# Nanobody design against methylated-DNA--[protein]-cysteine S-methyltransferase

The target is methylated-DNA--[protein]-cysteine S-methyltransferase from Eubacteriales: MSFSDKKTASFADFQPAPLVWTFTTPNGWVGAARSEVGLMALTLPQPSLEECNCNLTWLGINNEFPVVPPEPGHVLYGLDQALNRYFSGEMVKLDFPVDWSVFTPFQQRVLQVVQGIRYGVLLSYGQVAALAGYPRAARAVGGALGANRILLVIPCHRVIRGDGTLGGFGCGLAWKESLLTIEGLHPGSNGRYTFA

The starting nanobody, numbered sequentially rather than by an antibody scheme: EVQLLESGGGEVQPGGSLRLSCAASGFTFSISIMSWYRQAPGKQREWVSTIRAGDLTNYAESVKGRFTISRDNAKNTLYLQMSSLRAEDTAVYYCARLGFPLDDSGRFVPKYVWGQGTLVTVKP

Computed backbone of the complex, before any changes:
């Protein structure tokens, strides 16, 4: 499973139904879903279309939803080009609209703080908690990050433990480390990341 | 098949210079994220430098101002120019490429693919 999805709404509850699309990158297949408001789901690159669809299904987005890529001029048009540049290590702003209605109020508060973490910058779980207005809730912040289904655009990989170790990541720590590498962030000789 | 072959290591006096090369094949070099790592005897492998698309570069604090990473996309070759070398720079230096191999379940597990390494010895 590409992330911990325990608190996301099922696809059957959405009206109108989410619109789904997939695209290829040099790193594999990416799946996305949107509403009229913005992104509802975004996967990491997958080795096949089949694995990509499995990841979308775990996010609550199955093959019964309409498959409608964004048209030129749509605000989500060009997401594929932006991700291609990101995965080659370009400094890319992934400034795409998000449909926040898929998250609880606490999750929205936390994930909006996370969305503001700039490319190449790390925050600790405690720092995110404080910025979200819950300075003693670092563990609960971890739970909210696990509910993120809009990967990269909400950059939960940029949140690490205060001691400089990675913590958790729904797609696995190899992915978390590689995303930080893509952004030019590397641990020191002691295996720990430093905060800028 | 991805192949990374380092060369240019050797013995040098303190304050000296060396240029390491890494000949690469089996992937699209110009868009790849490439790194140098090093491993001193009895120590863990540590990151030295990375070059990304658009030739964005990053360096470990211990080598900033002394080492320069670069690449020649026409020759599929990564370089590390080392100057002002110190005894603590003595290590085996590895070329590394961030890759996306599959695990036994058919999922990507991103990790570095490594060369064989080249030994740099800075005399006391």
């Amino acid at each position: 499973m590409s992330f911990s999805d325990k608190k996301t709404a099922s696809f059957a509850d959405f009206q109108p139904a989410p619109l789904v699309w997939t695209f290829t990158t040099p790193n594999g297949w990416v799946g996305a879903a949107r509403s009229e408001v913005g992104l509802m789901a975004l996967t990491l690159p997958q080795p096949s279309l089949e694995e990509c669809n499995c990841n979308l299904t775990w996010l609550g987005i199955n093959n019964e939803f309409p498959v409608v890529p964004p048209e030129p001029g749509h605000v989500l048009y060009g997401l594929d080009q932006a991700l291609n540049r990101y995965f080659s290590g370009e400094m890319v702003k992934l400034d795409f609209p998000v449909d926040w209605s898929v998250f609880t109020p606490f999750q929205q508060r936390v994930l909006q703080v996370v969305q503001g973490i700039r490319y190449g910058v790390l925050l600790s779980y405690g720092q995110v908690a404080a910025l979200a207005g819950y300075p003693r809730a670092a563990r609960a912040v971890g739970g909210a990050l696990g509910a993120n289904r809009i990967l990269l655009v909400i950059p939960c990989h940029r949140v690490i433990r205060g001691d400089g170790t990675l913590g958790g990541f729904g797609c696995g720590l190899a992915w978390k480390e590689s995303l930080l590498t893509i952004e030019g962030l590397h641990p020191g000789s002691n295996g720990r990341y430093t905060f800028a | 098949e991805v192949q990374l072959l380092e060369s240019g290591g050797g013995e040098v006096q303190p304050g000296g210079s060396l240029r390491l090369s890494c000949a690469a094949s089996g992937f699209t070099f110009s868009i790849s994220i490439m790194s140098w790592y090093r491993q001193a005897p009895g120590k863990q492998r540590e990151w030295v430098s990375t070059i990304r698309a658009g030739d964005l570069t990053n360096y470990a604090e211990s080598v900033k101002g002394r080492f320069t990473i670069s690449r020649d996309n026409a020759k599929n070759t990564l370089y590390l120019q080392m100057s002002s070398l110190r005894a603590e720079d003595t290590a085996v230096y590895y070329c590394a490429r961030l890759g996306f191999p599959l695990d036994d379940s058919g999922r990507f597990v991103p990790k570095y693919v490594w060369g064989q390494g080249t030994l740099v010895t800075v005399k006391p």

All structures and outcomes here are computed predictions, untested by experiment.

## Trial 1

If p.Arg52Ser, p.Leu98Thr and p.Arg107Gly are made, the binder is predicted to bind far worse. In the starting design, CDR2 residue Arg52 hydrogen-bonds to target Tyr119 and the backbone of Ile182 and Glu183. In CDR3, Leu98 rests against target Ser178 and Ile182, while Arg107 grazes target Glu51. The variant cannot be placed reliably, and no single replacement can be blamed.

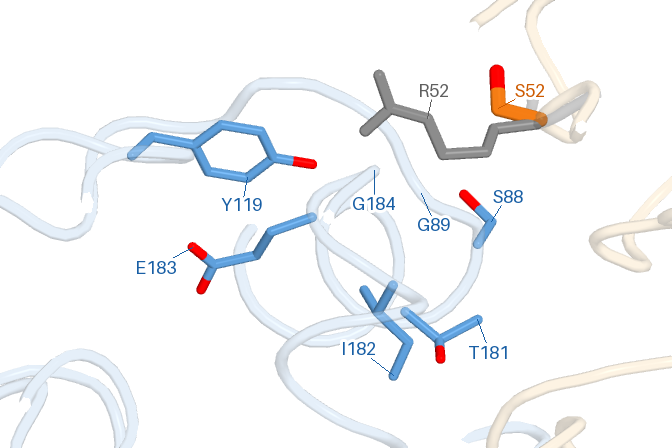
Close-up of p.Arg52Ser overlaid on the earlier pose, with the old side chain gray, the new orange, and target residues including Tyr119 and Ile182 blue. Throughout, dashed lines are the polar contacts of just the one model drawn; the discussion ignores those that don't recur across predictions.

## Trial 2

Swapped into the running best, still the starting design, p.Val109Gln severely impairs predicted binding. CDR3 residue Val109 only brushes target Ala174, which does not explain why the variant lacks a dependable binding mode.

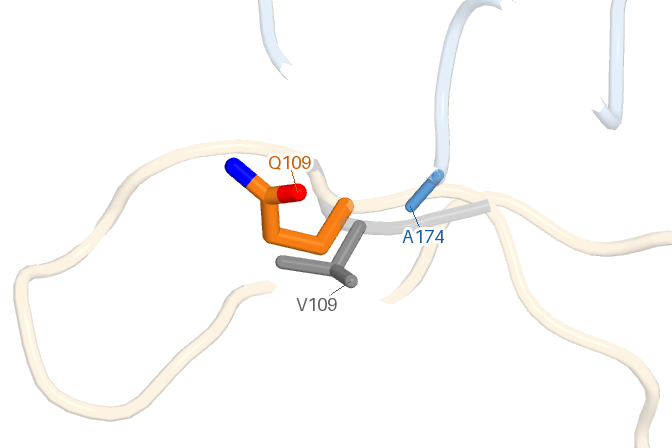
Replacement p.Val109Gln beside target Ala174.

## Trial 3

With p.Ile33Glu, p.Arg52Gln and p.Gly106Met, the binder is expected to bind much less tightly. No convincing complex emerges. CDR1 residue Ile33 normally lies against target Ser88 and Ile182, and binder Gly106 skims target Pro47. Burying a charge at 33 and shortening the hydrogen-bond donor at 52 could both contribute.

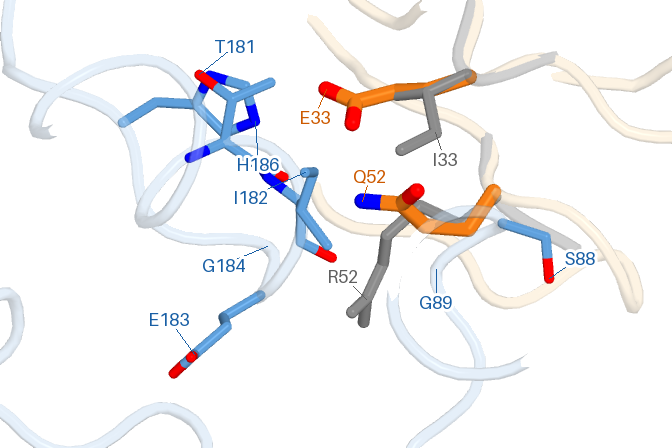
Replacements p.Arg52Gln and p.Ile33Glu overlaid on the earlier pose, near target Ser88 and Ile182.

## Trial 4

The replacement p.Arg52Lys is a large loss for predicted binding. Lysine keeps the positive charge, yet the binder's placement becomes uncertain. Bridging target Tyr119 and the helix end at Ile182 and Glu183 probably takes arginine's broad guanidinium group, which donates hydrogen bonds from several nitrogens.

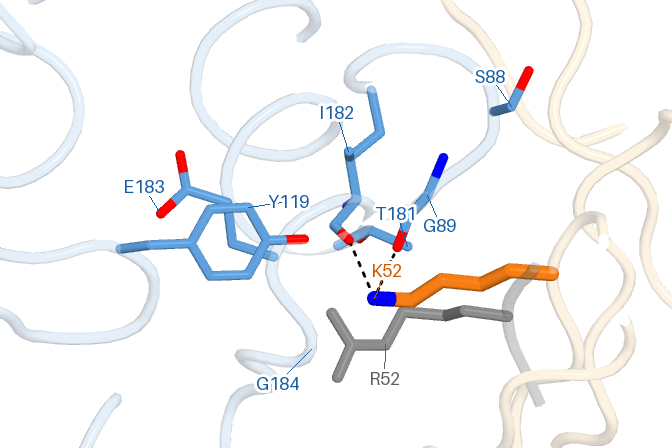
Replacement p.Arg52Lys near target Tyr119, Ile182 and Glu183.

## Trial 5

Modelled binding after p.Asn58Asp is better than that of the running best. In CDR2, Asn58 hardly reaches target Gly184, whereas aspartate settles against it. The closer fit may explain the gain, although binder Arg52 loses its bond to the target's Glu183 backbone. Asp58 is carried forward.

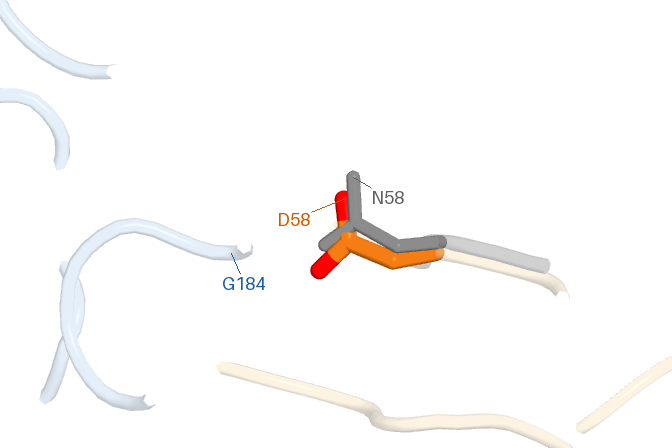
Replacement p.Asn58Asp beside target Gly184.

## Trial 6

The p.Gly106Arg variant is predicted to associate less readily than the running best. CDR3 residue Gly106 lightly touches target Pro47 and Glu51. Arginine finds no lasting partner, and binder Thr50 stops packing against target His186. The loop may need glycine's flexibility here.

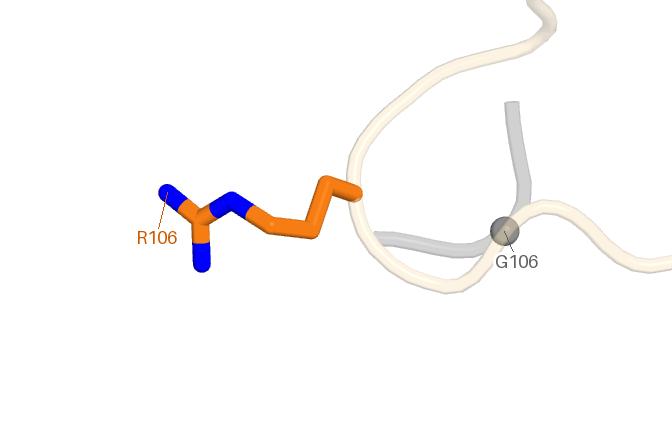
Replacement p.Gly106Arg, with the old binder overlaid on the new pose.

## Trial 7

If p.Ala53Gly, p.Leu102Tyr and p.Arg107Lys are made, the binder is predicted to bind about equally well. Binder Gly53 keeps the backbone hydrogen bond to target Ser88 but loses alanine's packing. Binder Tyr102 retains leucine's contact with target Pro47, adds Gln46, and bonds to the Asn27 and Pro45 backbone. Binder Lys107 holds no steady contact. Losses elsewhere, including binder Phe108's packing against target Pro45 and Gln46, may offset the gains. The set is not kept.

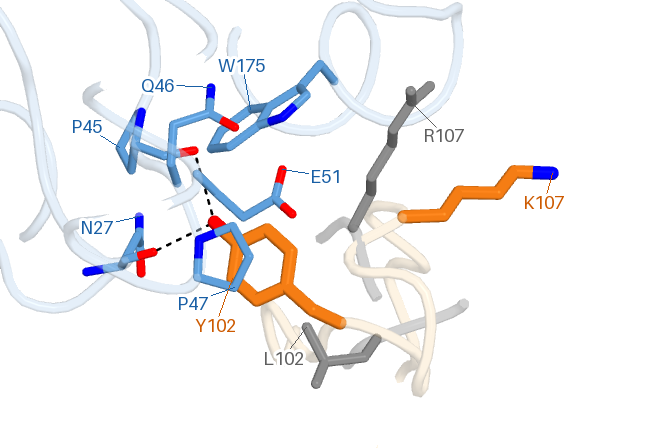
Replacements p.Leu102Tyr and p.Arg107Lys near target Asn27, Pro45, Pro47 and Glu51.

## Trial 8

Introduced into the running best, p.Ile33Val impairs computed binding. Binder Ile33 fits against target Ser88, Gly89 and Ile182. Valine, one carbon smaller, only grazes them, suggesting that this site needs filling as well as hydrophobicity.

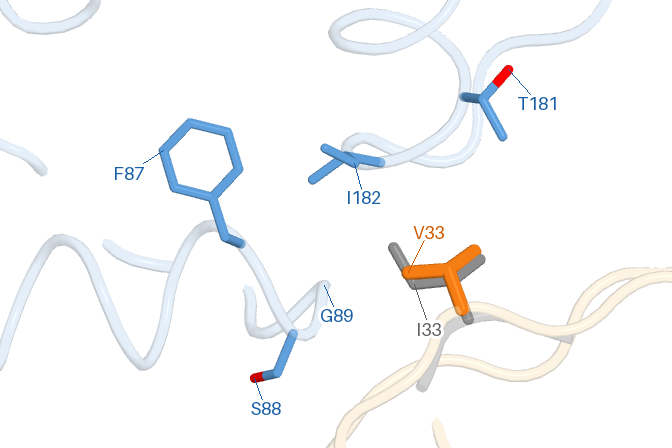
Replacement p.Ile33Val near target Ser88, Gly89 and Ile182.

## Trial 9

With p.Arg52Tyr, the binder is expected to bind far less tightly. In the running best, Arg52 hydrogen-bonds to target Tyr119 and the backbone of Gly89 and Ile182. A rigid ring with a lone hydroxyl probably cannot reproduce that network, and the variant has no reliable placement.

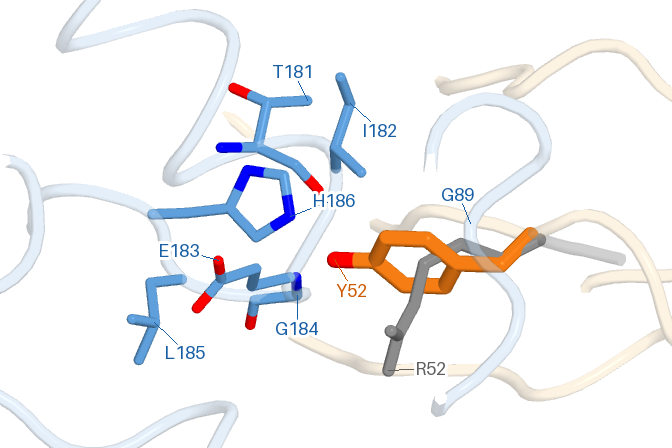
Replacement p.Arg52Tyr overlaid on the earlier pose, near target Gly89, Ile182 and Gly184.

## Trial 10

Together, p.Ala53Gly, p.Leu102Tyr and p.Phe108Tyr are a gain for predicted binding. Binder Tyr108 keeps phenylalanine's packing against target Gln46 and Pro47 and hydrogen-bonds to the Asn27 backbone, while its own backbone bonds to target Trp175. Binder Gly53 retains its bond to target Ser88, and binder Tyr102 has no stable contact. Comparison with trial 7 points to Tyr108's hydroxyl without isolating it, since position 107 also differs. All three replacements are carried forward.

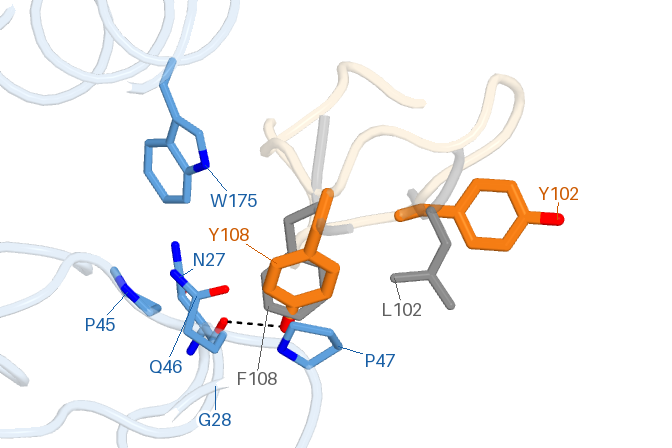
Replacements p.Phe108Tyr and p.Leu102Tyr near target Asn27, Pro47 and Trp175.

## Trial 11

Modelled binding after p.Ile33Thr is far worse than that of the running best. Threonine loses isoleucine's contact with target Ile182 and scarcely reaches Ser88 and Gly89, while binder Thr50 loses its hydrogen bond to target His186. Threonine is likely both too small and too polar.

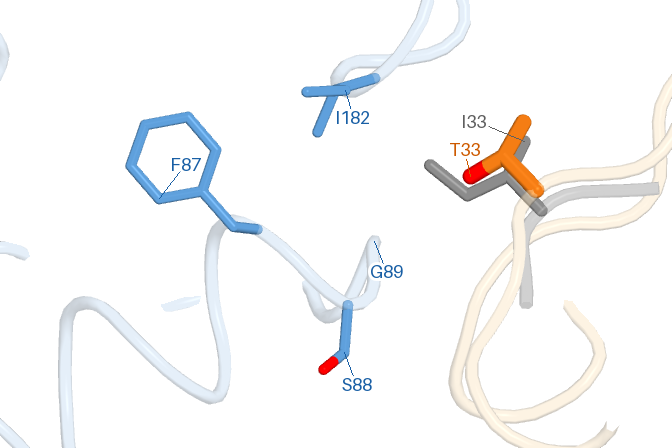
Replacement p.Ile33Thr near target Ser88, Gly89 and Ile182.

## Trial 12

The variant with p.Gly53Ala, p.Pro101Arg and p.Tyr108Phe is predicted to associate less readily. Alanine regains packing against target Ser88, arginine loses proline's faint contact with target Trp175, and phenylalanine gives up the bond to the target's Asn27 backbone. This fits a useful hydroxyl at 108, though the other replacements may contribute.

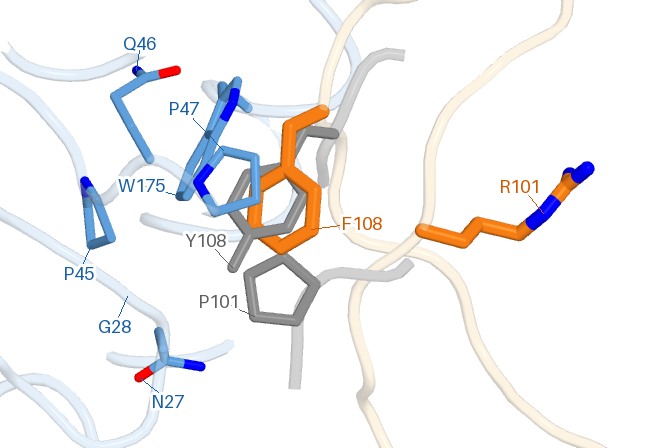
Replacements p.Tyr108Phe and p.Pro101Arg near target Asn27, Pro47 and Trp175.

## Trial 13

If p.Gly53Asp is made, the binder is predicted to bind far worse. Binder Gly53 pairs backbone to backbone with target Ser88, whereas aspartate yields no trustworthy complex. Crowding, or repulsion from nearby target Glu90, may be responsible.

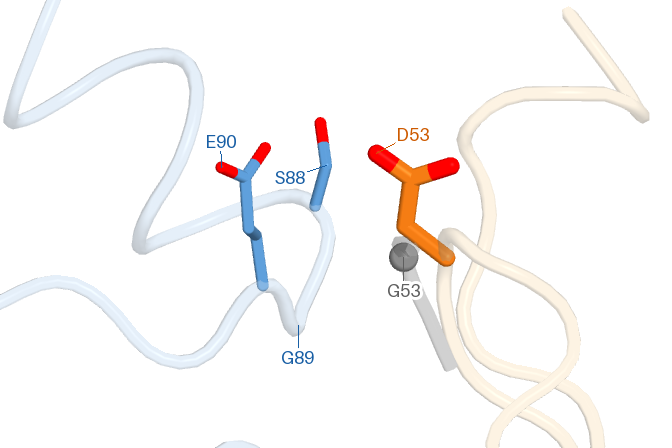
Replacement p.Gly53Asp near target Ser88, Gly89 and Glu90.

## Trial 14

Swapped into the running best, p.Gly53His, p.Val109Ile and p.Pro110Tyr greatly impair computed binding. Histidine keeps the backbone pairing and adds hydrogen bonds to target Ser88 and Glu90. Isoleucine loosens valine's contact with target Ala174. Tyrosine meets target Ala174, Glu177 and Ser178 but loses proline's contact with Trp175. The added contacts do not explain the result; bulk at 53 or lost proline rigidity might.

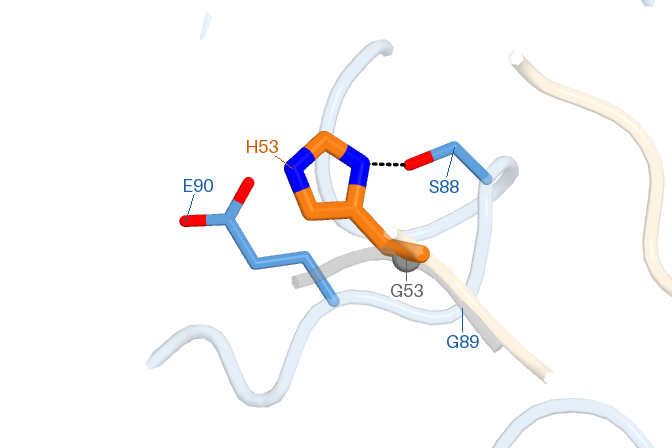
Replacement p.Gly53His near target Ser88, Gly89 and Glu90.

## Trial 15

With p.Val109Gln, the binder is expected to bind more tightly. Glutamine sits against target Ala174 as valine does, and binder Leu98 regains contact with target Ser178. These small shifts hardly explain the reversal from trial 2, so the intervening replacements presumably change what this position accepts. Gln109 is carried forward.

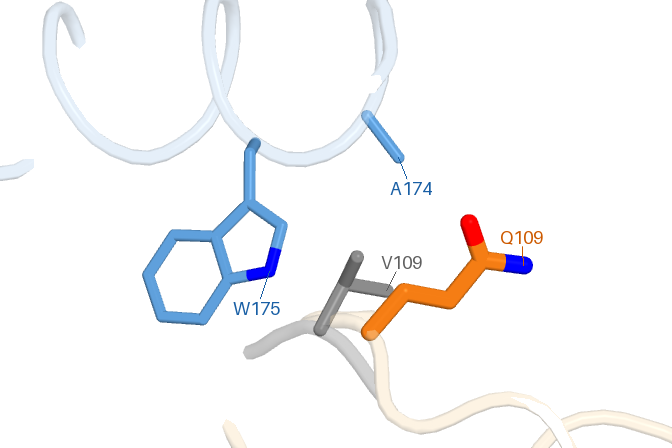
Replacement p.Val109Gln near target Ala174 and Trp175.

## Trial 16

The replacement p.Pro101Gly is a gain for predicted binding. Neither residue steadily touches the target, but neighbouring binder Tyr102 gains a hydrogen bond to target Glu51, while binder Thr50 loses its bond to target His186. A freer CDR3 backbone may let the tyrosine reorient. Gly101 is carried forward.

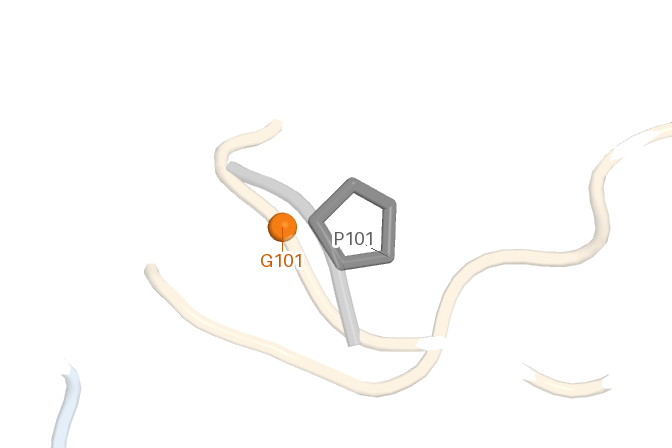
Replacement p.Pro101Gly, with no target residue close enough to draw.

## Trial 17

Modelled binding after p.Asp58Gly is worse than that of the running best. Glycine loses aspartate's contact with target Gly184, and binder Leu56 parts from target Glu90. As trial 5 suggests, a side chain resting here probably helps seat CDR2.

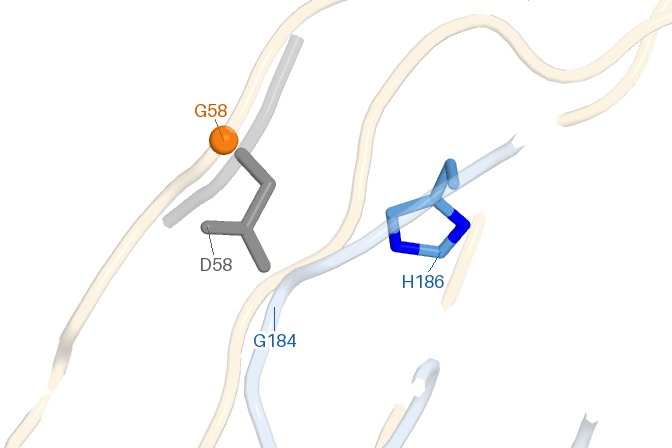
Replacement p.Asp58Gly near target Gly184 and His186.

## Trial 18

The variant with p.Ile31Leu, p.Gly54Ile and p.Leu98Asn is predicted to associate less readily. Binder Leu31 loses isoleucine's contact with target Pro26, while binder Ile54 presses closer to target Glu90. Binder Asn98 merely brushes target Thr181, where leucine covers both Ser178 and Thr181. Lost nonpolar packing plausibly outweighs the new contact.

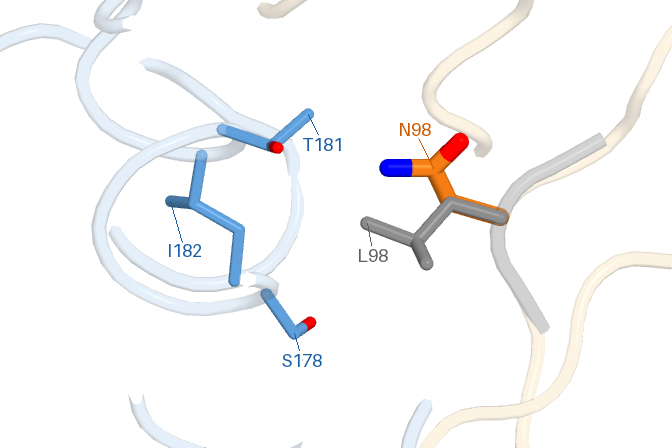
Replacement p.Leu98Asn near target Ser178, Thr181 and Ile182.

## The final design and what the target wants

The overall best comes from trial 16 and is predicted to bind far better than the start, with a confidently modelled interface. It carries p.Ala53Gly, p.Asn58Asp, p.Pro101Gly, p.Leu102Tyr, p.Phe108Tyr and p.Val109Gln.

Final sequence: EVQLLESGGGEVQPGGSLRLSCAASGFTFSISIMSWYRQAPGKQREWVSTIRGGDLTDYAESVKGRFTISRDNAKNTLYLQMSSLRAEDTAVYYCARLGFGYDDSGRYQPKYVWGQGTLVTVKP

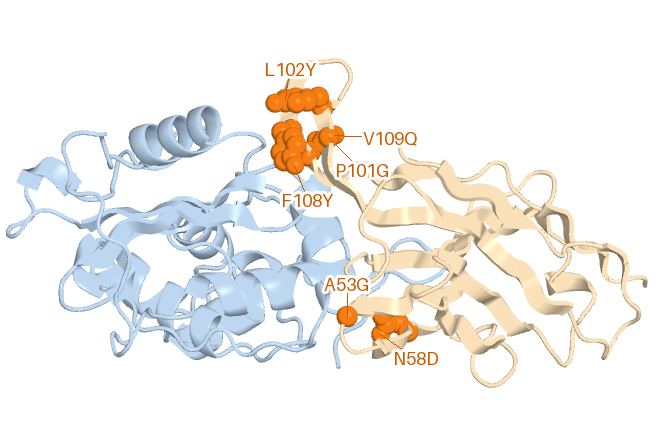
The final complex, with the target pale blue, the binder pale orange and side chains that differ from the start as orange spheres.

In CDR1 and CDR2, the predictions favor arginine at 52, bonding to target Tyr119 and nearby backbone, and isoleucine at 33, filling the space between target Ser88, Gly89 and Ile182. They also favor a small residue at 53, paired with the target's Ser88 backbone, and aspartate at 58 against target Gly184.

In CDR3, the favored design sets Tyr108 against target Asn27, Gln46 and Pro47, and lays Leu98, Gln109 and Pro110 along the target helix from Ala174 to Thr181. Glycine is preferred at binder positions 101 and 106, while glutamine at 109 helps only in the later background. Binder Trp47 and Phe100, contacting target His186 and Trp175 respectively, are never varied.

The predictions argue against replacing binder Arg52, even with lysine, against smaller or polar residues at 33, and against aspartate, and possibly bulk in general, at 53.